Point mutations in a minibinder against a bacterial molybdate transport regulatory protein

Target, the molybdate transport system regulatory protein from Pseudomonadota: MHRLDLKIRLHCGADIAIGPGKADLLEAIRQTGSISAAARSLGMSYRRAWLLVETMNRCFKEPLVTTLAGGRHGGGTQLTEVGVHVLRRYRDLCDQALAAVQDGLDDLGALLADPTR

Starting binder, 94 residues: PPLLAENLSPEKRAEYRAMAEHWLRNVPETEEEAEEEGEEYSLDEIIAFLLAPDDDDDDDDGPRMTEEEMAAEDAKLRQMFQLLLAHFEEMERQ

This is the structural model for those sequences.
């Protein structure tokens, strides 16, 4: 049984604009409506989650996450339309990349030693 | 080091204020947190703490903090956010 991990990162200067961890955080924010709840669900500190959001919002032409005091829906955190689009496109990109390498994975997998002995 | 807080744009101040107010509203204070009187921190020190790099990035597979570690982090964050808001209110009273 073989497993492939793909870690695709889009760079914006010295920053990573989006990658696997940031995508997971966007999904968690979408599900929970809160950066703190999202961070807790992912086992990361709130400070780290906030820094990841700030980096994404700085790297893209429009913010991906809104947390301002004038929250549109009663003080919650939510993805913007751009944020939803970026998350979906990133997930699709990763799925396409994984599918593209599957035949090569099968070939390499046939060369791997049997994990049981 | 430069005076980070005095160089913050009004938009950034609003973002930090909104972040602090939102977090404090949604994360309840524990008994341990209620007993602590905060150390004095300058606004620059608070901003530096909030922005300090944790780990470069985001390909660590591990949610890894224990409940105890998360509680300690929450206590520190509460202290810093409360001081942040107090600094902003003092600046507005000027």
């Amino acid at each position: 049984m073989h497993r492939l991990d793909l870690k695709i990162r889009l760079h914006c200067g010295a920053d990573i604009a989006i990658g696997p961890g940031k995508a997971d955080l966007l999904e968690a924010i979408r599900q929970t409506g809160s950066i703190s709840a999202a961070a807790r669900s992912l086992g990361m500190s709130y400070r780290r989650a906030w820094l990841l959001v700030e980096t994404m919002n700085r790297c893209f032409k429009e913010p991906l996450v809104t947390t301002l005091a004038g929250g549109r829906h009663g003080g919650g955190t939510q993805l913007t339309e751009v944020g939803v689009h970026v998350l979906r496109r990133y997930r699709d990109l990763c799925d396409q990349a994984l599918a593209a390498v599957q035949d090569g994975l099968d070939d390499l997998g046939a060369l791997l030693a049997d994990p049981t002995r | 080091p430069p005076l980070l807080a005095e160089n913050l744009s009004p938009e950034k101040r609003a973002e930090y204020r909104a972040m602090a107010e939102h977090w404090l509203r949604n994360v309840p204070e524990t008994e341990e947190e209620a007993e602590e009187e905060g150390e004095e921190y300058s606004l620059d020190e608070i901003i530096a703490f909030l922005l300090a790099p944790d780990d470069d990035d985001d390909d660590d597979d591990g949610p890894r903090m224990t409940e105890e570690e998360m509680a300690a982090e929450d206590a520190k964050l509460r202290q810093m956010f409360q001081l942040l808001l107090a600094h902003f209110e003092e600046m507005e009273r000027q």

The site combines exposed aromatic residues, target Y46 and W50, with basic ones, including target K7, R9, K22, R40, R47 and R48. Binder helices cover the aromatic patch, while an aspartate-rich binder loop runs along much of the basic surface. All structures and outcomes here come from computation, with no experimental measurement. Each design is built on and compared with the baseline, the best design up to that point. Residues belong to the binder unless marked as the target's.

Design 1. F49P+M70N replaces a helix 4 phenylalanine resting on target R47 and a helix 5 methionine resting on target R40. The pair performs on par with the baseline in silico and is not kept. N70 still meets target R40, but P49 only grazes the target. The binder shifts, and L50 finds target L51, perhaps offsetting lost backbone hydrogen bonds to target R47 and R48.

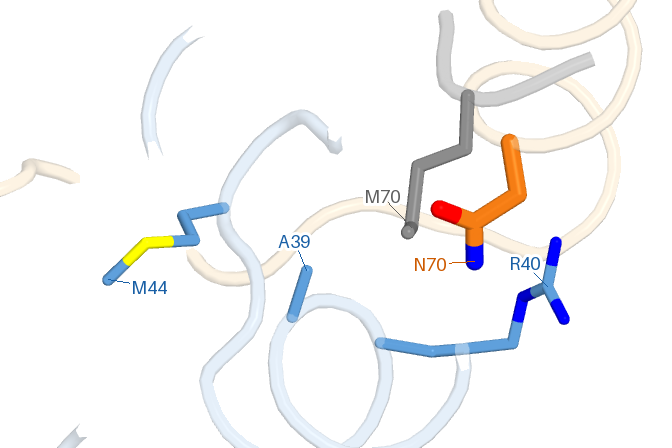
M70N beside target A39, R40 and M44, with the old side chain gray, the new one orange and target residues blue. In every panel, a dashed line is a polar contact in that particular model; only those that persist from model to model count as bonds in the text.

Design 2. D59N removes the charge from a loop residue that touches target K7, R9 and P20 and forms a salt bridge with R9. The computed result is essentially unchanged, and the baseline stays. N59 makes only marginal contact, so this salt bridge appears dispensable here, perhaps because neighboring aspartates keep the loop acidic.

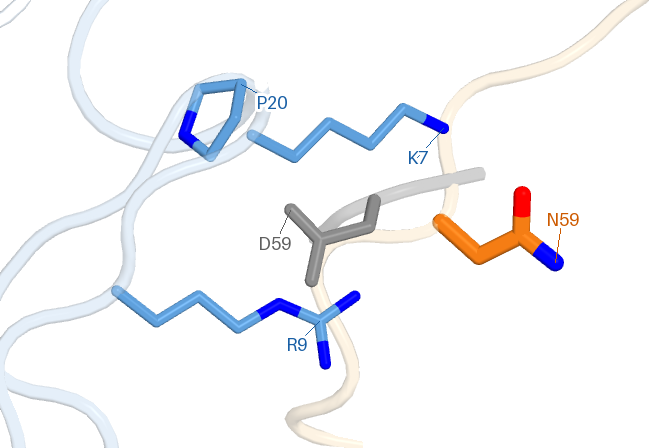
D59N with target K7, R9 and P20.

Design 3. A18W puts a large aromatic side chain at a helix 2 position with no steady target contact. It outperforms the baseline in silico and is carried forward. W18 lies against target W50 and T67, and this added packing probably outweighs the loss of the D55 backbone hydrogen bond to target R48.

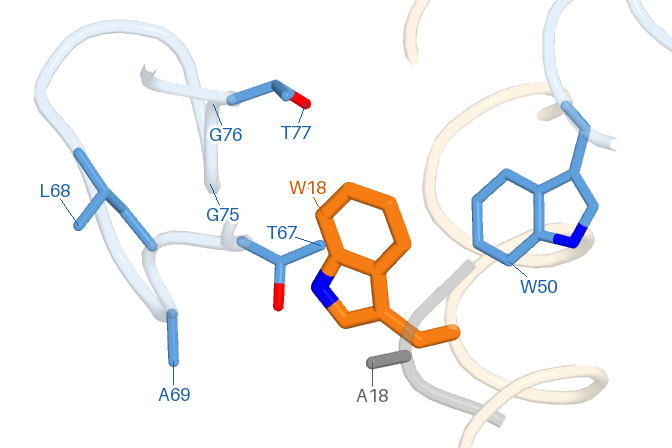
A18W near target W50, T67 and A69.

Design 4. L51F+D60S enlarges a helix 4 leucine that brushes target R47 and L51, and replaces a loop aspartate paired with target K7. The design underperforms in silico and is dropped. No reliable binding pose emerges, so the effects of added bulk and lost charge cannot be separated.

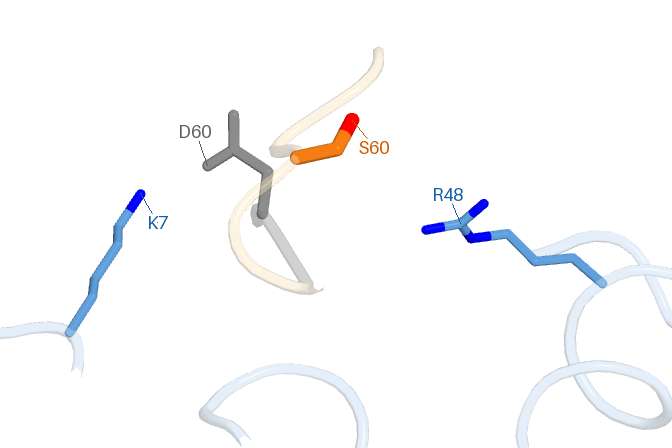
D60S with target K7 and R48.

Design 5. E15D+L77F shortens a helix 2 glutamate close to the like-charged target E54 and enlarges a helix 5 leucine that contacts target Y46. In silico, this pair underperforms the baseline, which is retained. The binder's placement becomes uncertain. Aspartate preserves the negative charge and phenylalanine may crowd the tyrosine, but neither can be singled out.

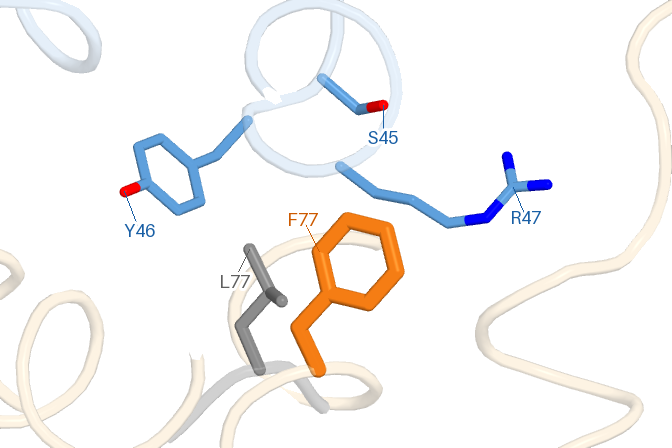
L77F with target S45, Y46 and R47.

Design 6. M70H exchanges the methionine lying against target R40 and G43 for histidine. The design outperforms the baseline in silico and replaces it. H70 touches the same residues, so its own contacts do not explain the gain. The benefit may lie elsewhere: H22 now reaches target S34, Y46 and the I35 backbone, although the acidic loop loses some contacts with target K22 and R48.

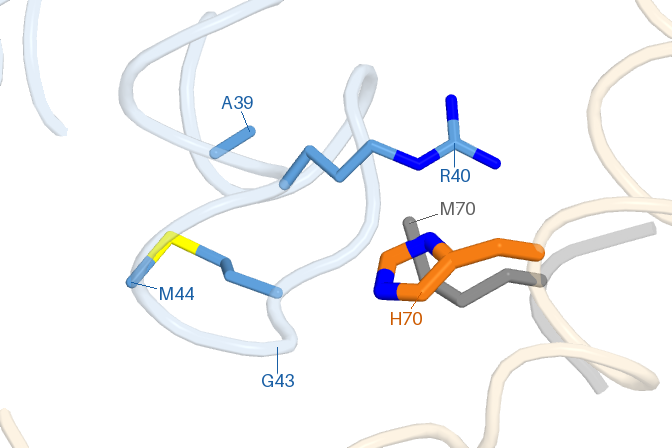
M70H with target A39, R40, G43 and M44.

Design 7. W18G+D60P removes the tryptophan contacting target W50 and T67, along with a loop aspartate that touches target P20 and pairs with K7 but sits near the acidic D24. Together they outperform the baseline in silico, and both are kept. G18 scarcely reaches the target, P60 rests on target P20 and G21, and N26 meets target S34. Proline may steady the loop and relieve repulsion, though its share is not isolated. The tryptophan is evidently dispensable in this combination.

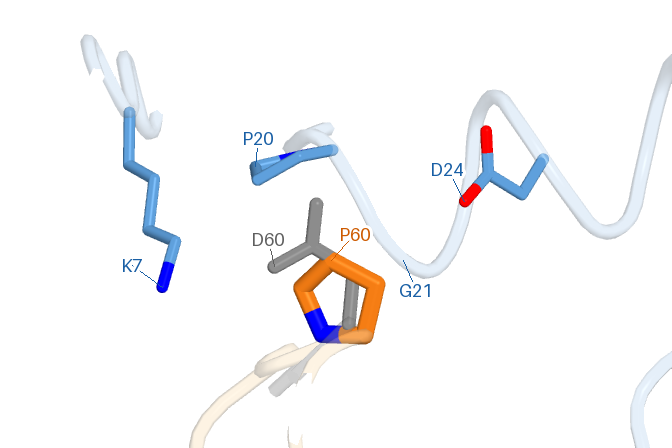
D60P with target K7, P20, G21 and D24.

Design 8. W23R places arginine where a helix 2 tryptophan leans on target Y46. It underperforms by a wide margin in silico and is discarded. R23 still touches the tyrosine and hydrogen-bonds to target S36, but M19 loses its backbone hydrogen bond to target Y46, and H22 its contacts with target S34 and I35. In this setting, arginine seems to seat the helix less well than the broad indole ring.

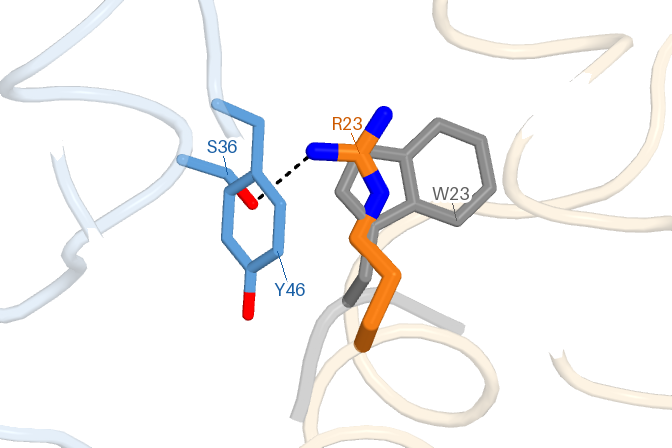
W23R with target S36 and Y46.

Design 9. E15S+W23R pairs the same replacement of the tryptophan on target Y46 with removal of the negative charge near target E54. The design underperforms in silico and is not adopted. S15 hydrogen-bonds to target E54 and R23 stays on Y46, while H22 and N26 lose target S34. The deficit is smaller than with W23R alone, suggesting that serine helps by turning a repulsion into a hydrogen bond.

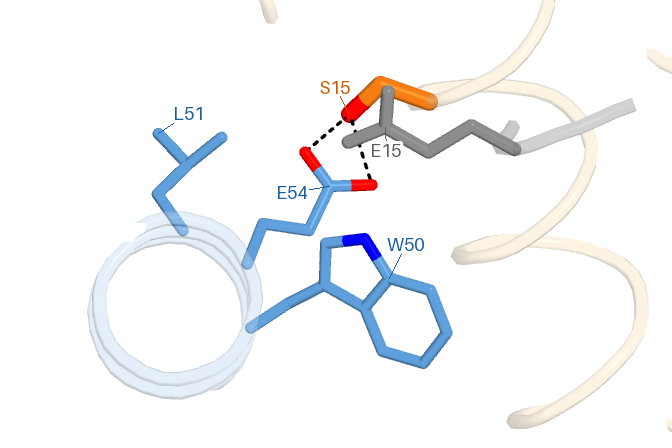
E15S with target W50, L51 and E54.

Design 10. D59G strips the side chain from a loop aspartate that now forms a salt bridge with target K7. The design severely underperforms in silico, leaving the baseline in place, and yields no dependable pose. Since asparagine was tolerated on an earlier baseline, charge alone is an unlikely explanation; glycine may make the loop too flexible.

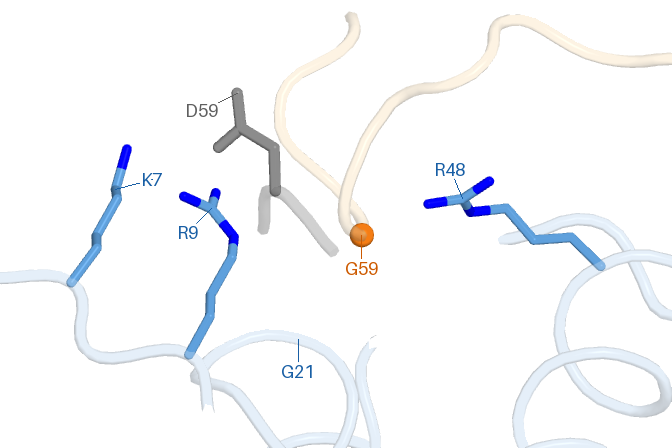
D59G laid onto the earlier design's pose, with target K7, R9, G21 and R48.

Design 11. W23S substitutes a small polar residue for the tryptophan against target Y46. In silico it underperforms heavily and is set aside. The complex is no longer modelled with confidence, plausibly because serine is too short to cover the tyrosine.

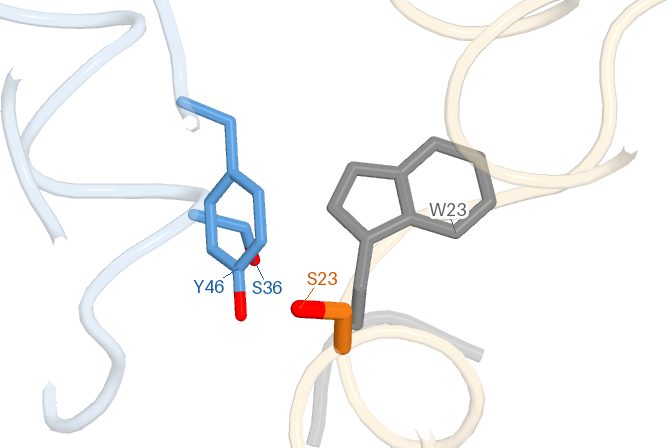
W23S laid onto the earlier design's pose, with target S36 and Y46.

Design 12. D61W replaces a loop aspartate that pairs with target K7 while lying near the like-charged target D5. The mutation greatly underperforms in silico, and the baseline holds. W61 contacts target G21, D24, L42 and M44 and hydrogen-bonds to D24. However, the salt bridge is gone, and H22 and N26 lose contacts around target S34, I35 and Y46. Accommodating the ring may disturb helix 2.

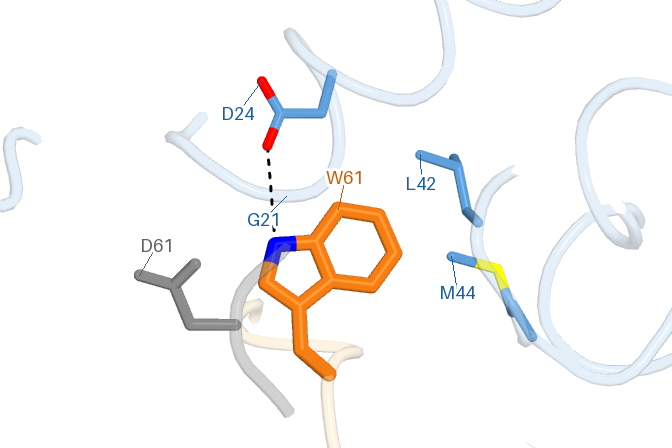
D61W with target G21, D24, L42 and M44, the old binder laid onto the new pose.

Design 13. E15S+N26D changes the glutamate near target E54 and a helix 2 asparagine that touches target S34 and hydrogen-bonds to the target G74 backbone. This pair outperforms the baseline in silico and takes its place. S15 hydrogen-bonds to target E54, and D26 to target S34, while K12 loses its salt bridge to E54 and H22 leaves target S34 and I35. Relief of repulsion at position 15 would agree with design 9, but the contribution of D26 is unresolved.

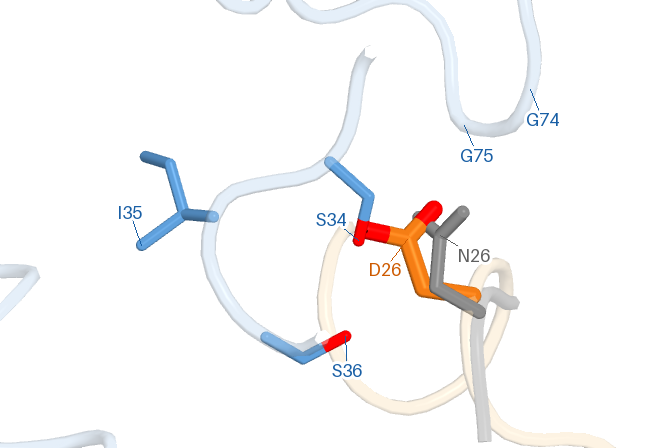
N26D with target S34, I35, S36 and G74.

Design 14. W23R+F49M replaces the tryptophan on target Y46 and the phenylalanine that engages target R47 through both packing and a backbone hydrogen bond. The combination underperforms sharply in silico and is dropped. No convincing pose is found. Removing both aromatic rings may leave this target helix poorly held, though their separate roles are unclear.

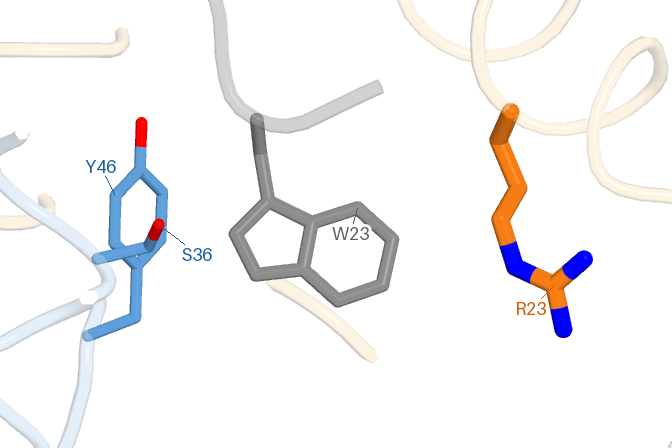
W23R laid onto the earlier design's pose, with target S36 and Y46.

Design 15. H22N swaps a helix 2 histidine, now against target W50 and T67, for asparagine. The design is level with the baseline in silico and is not carried forward. N22 keeps contact with target W50 and hydrogen-bonds to Y46, which may compensate for leaving T67.

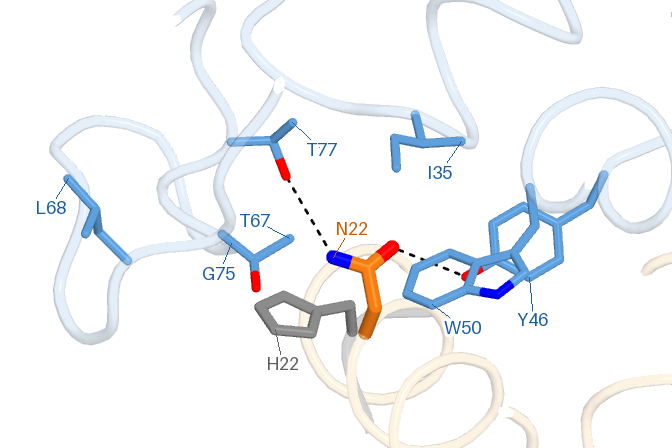
H22N with target Y46, W50 and T67.

Design 16. F81Y adds a hydroxyl to the helix 5 phenylalanine touching target Y46. It underperforms in silico, so phenylalanine stays. Y81 makes the same contact, leaving the loss unexplained; one possibility is the cost of burying a polar group without a partner.

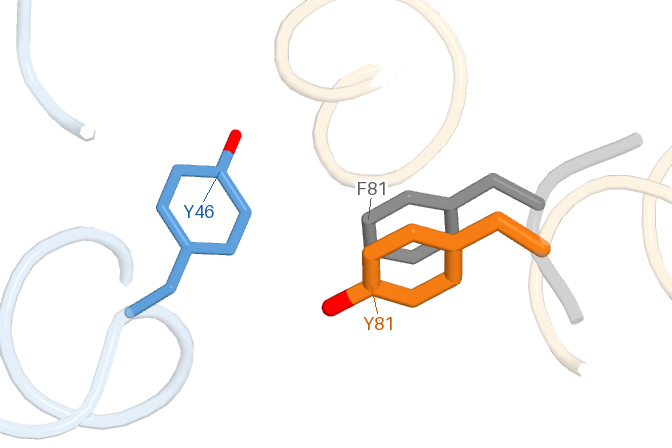
F81Y with target Y46.

Design 17. A71R introduces a long, basic side chain at a helix 5 position with no steady target contact. It matches the baseline in silico and is not retained. R71 also fails to engage the target, which probably explains the indifference.

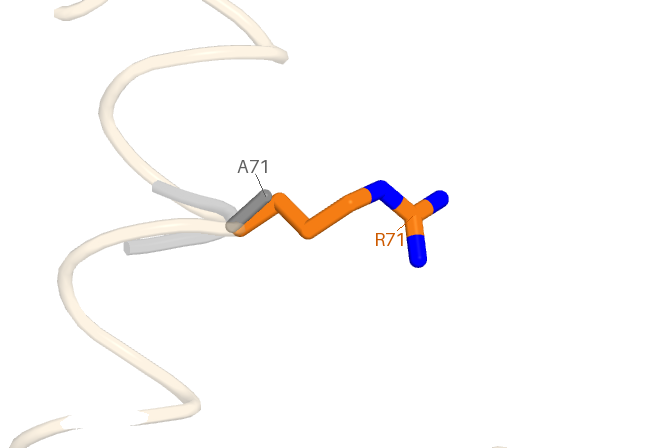
A71R, with no target residue close enough to draw.

Design 18. L50F+L77P alters a helix 4 leucine whose backbone hydrogen-bonds to target R47 and the helix 5 leucine against target Y46. The pair underperforms by a large margin in silico and is discarded. Neither new residue holds a steady contact, F49 loses target R47, and M19 moves onto target R47 and L51. Proline may disrupt helix 5, but F50 could also contribute.

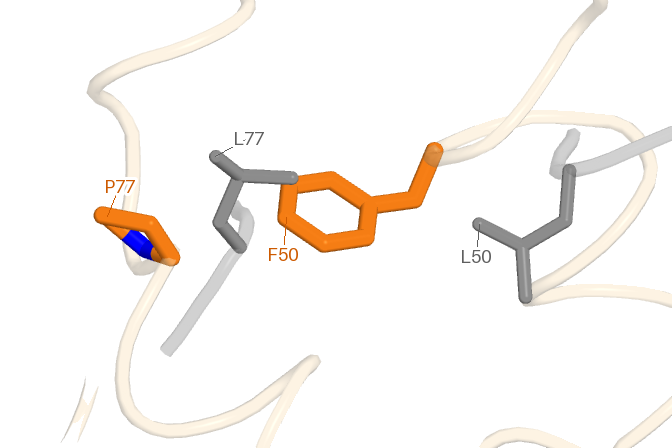
L50F+L77P, the old binder laid onto the new pose, with no target residue close enough to draw.

Design 19. H22N+W23R replaces the histidine on target W50 and T67 and the adjacent tryptophan on target Y46. In silico the result is comparable to the baseline, which stands. N22 and the R23 backbone hydrogen-bond to target Y46, R23 also lies against it, and D26 reaches target S36. This polar network may make up for the missing indole, so the cost of W23R appears to depend on its neighbors.

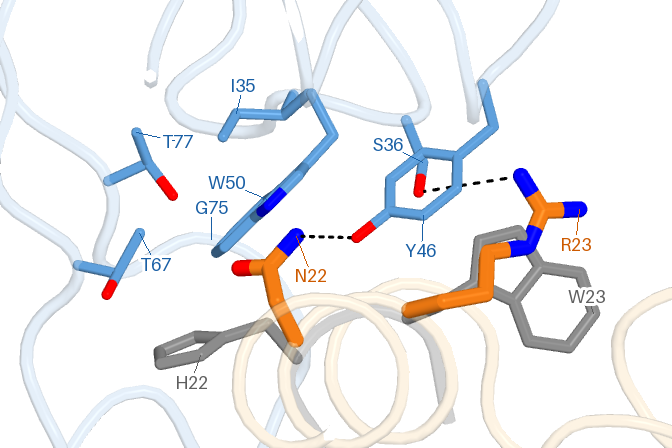
H22N+W23R with target S36, Y46, W50 and T67.

The best overall is design 13, which carries E15S+A18G+N26D+D60P+M70H relative to the start. It far outperforms the starting binder in silico, and its interface is predicted with confidence.

Final binder: PPLLAENLSPEKRASYRGMAEHWLRDVPETEEEAEEEGEEYSLDEIIAFLLAPDDDDDDPDGPRMTEEEHAAEDAKLRQMFQLLLAHFEEMERQ

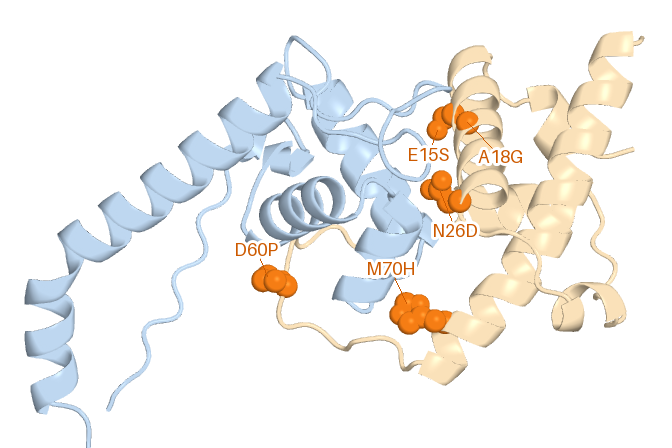
The final complex, with the target pale blue, the binder pale orange and side chains that differ from the start as orange spheres.

The predictions favor a binder that surrounds target Y46 with large nonpolar side chains: M19, W23, L77 and F81. Tryptophan is the safest choice at 23, where arginine breaks even only alongside N22 and D26. Position 22 accepts histidine or asparagine against target W50. At the edges of helix 2, the preferred combination is a small neutral hydrogen-bonding residue at 15, facing target E54, and aspartate at 26, facing target S34.

Along the basic surface, the models favor an acidic loop, with D54 and D57 at target R48, D56 at K22, and D59 and D61 at K7. Proline fits position 60, against target P20 and G21. The backbones of F49, L50 and A52 hold target R47, while E67, H70 and D74 gather around target R40. Many of these contacts are not tested individually.

The predictions argue against serine at 23, glycine at 59, tryptophan at 61 and tyrosine at 81, and, less directly, against a negative charge at 15 or replacing L77. New local contacts offer little when they come at the expense of those around the target's aromatic patch.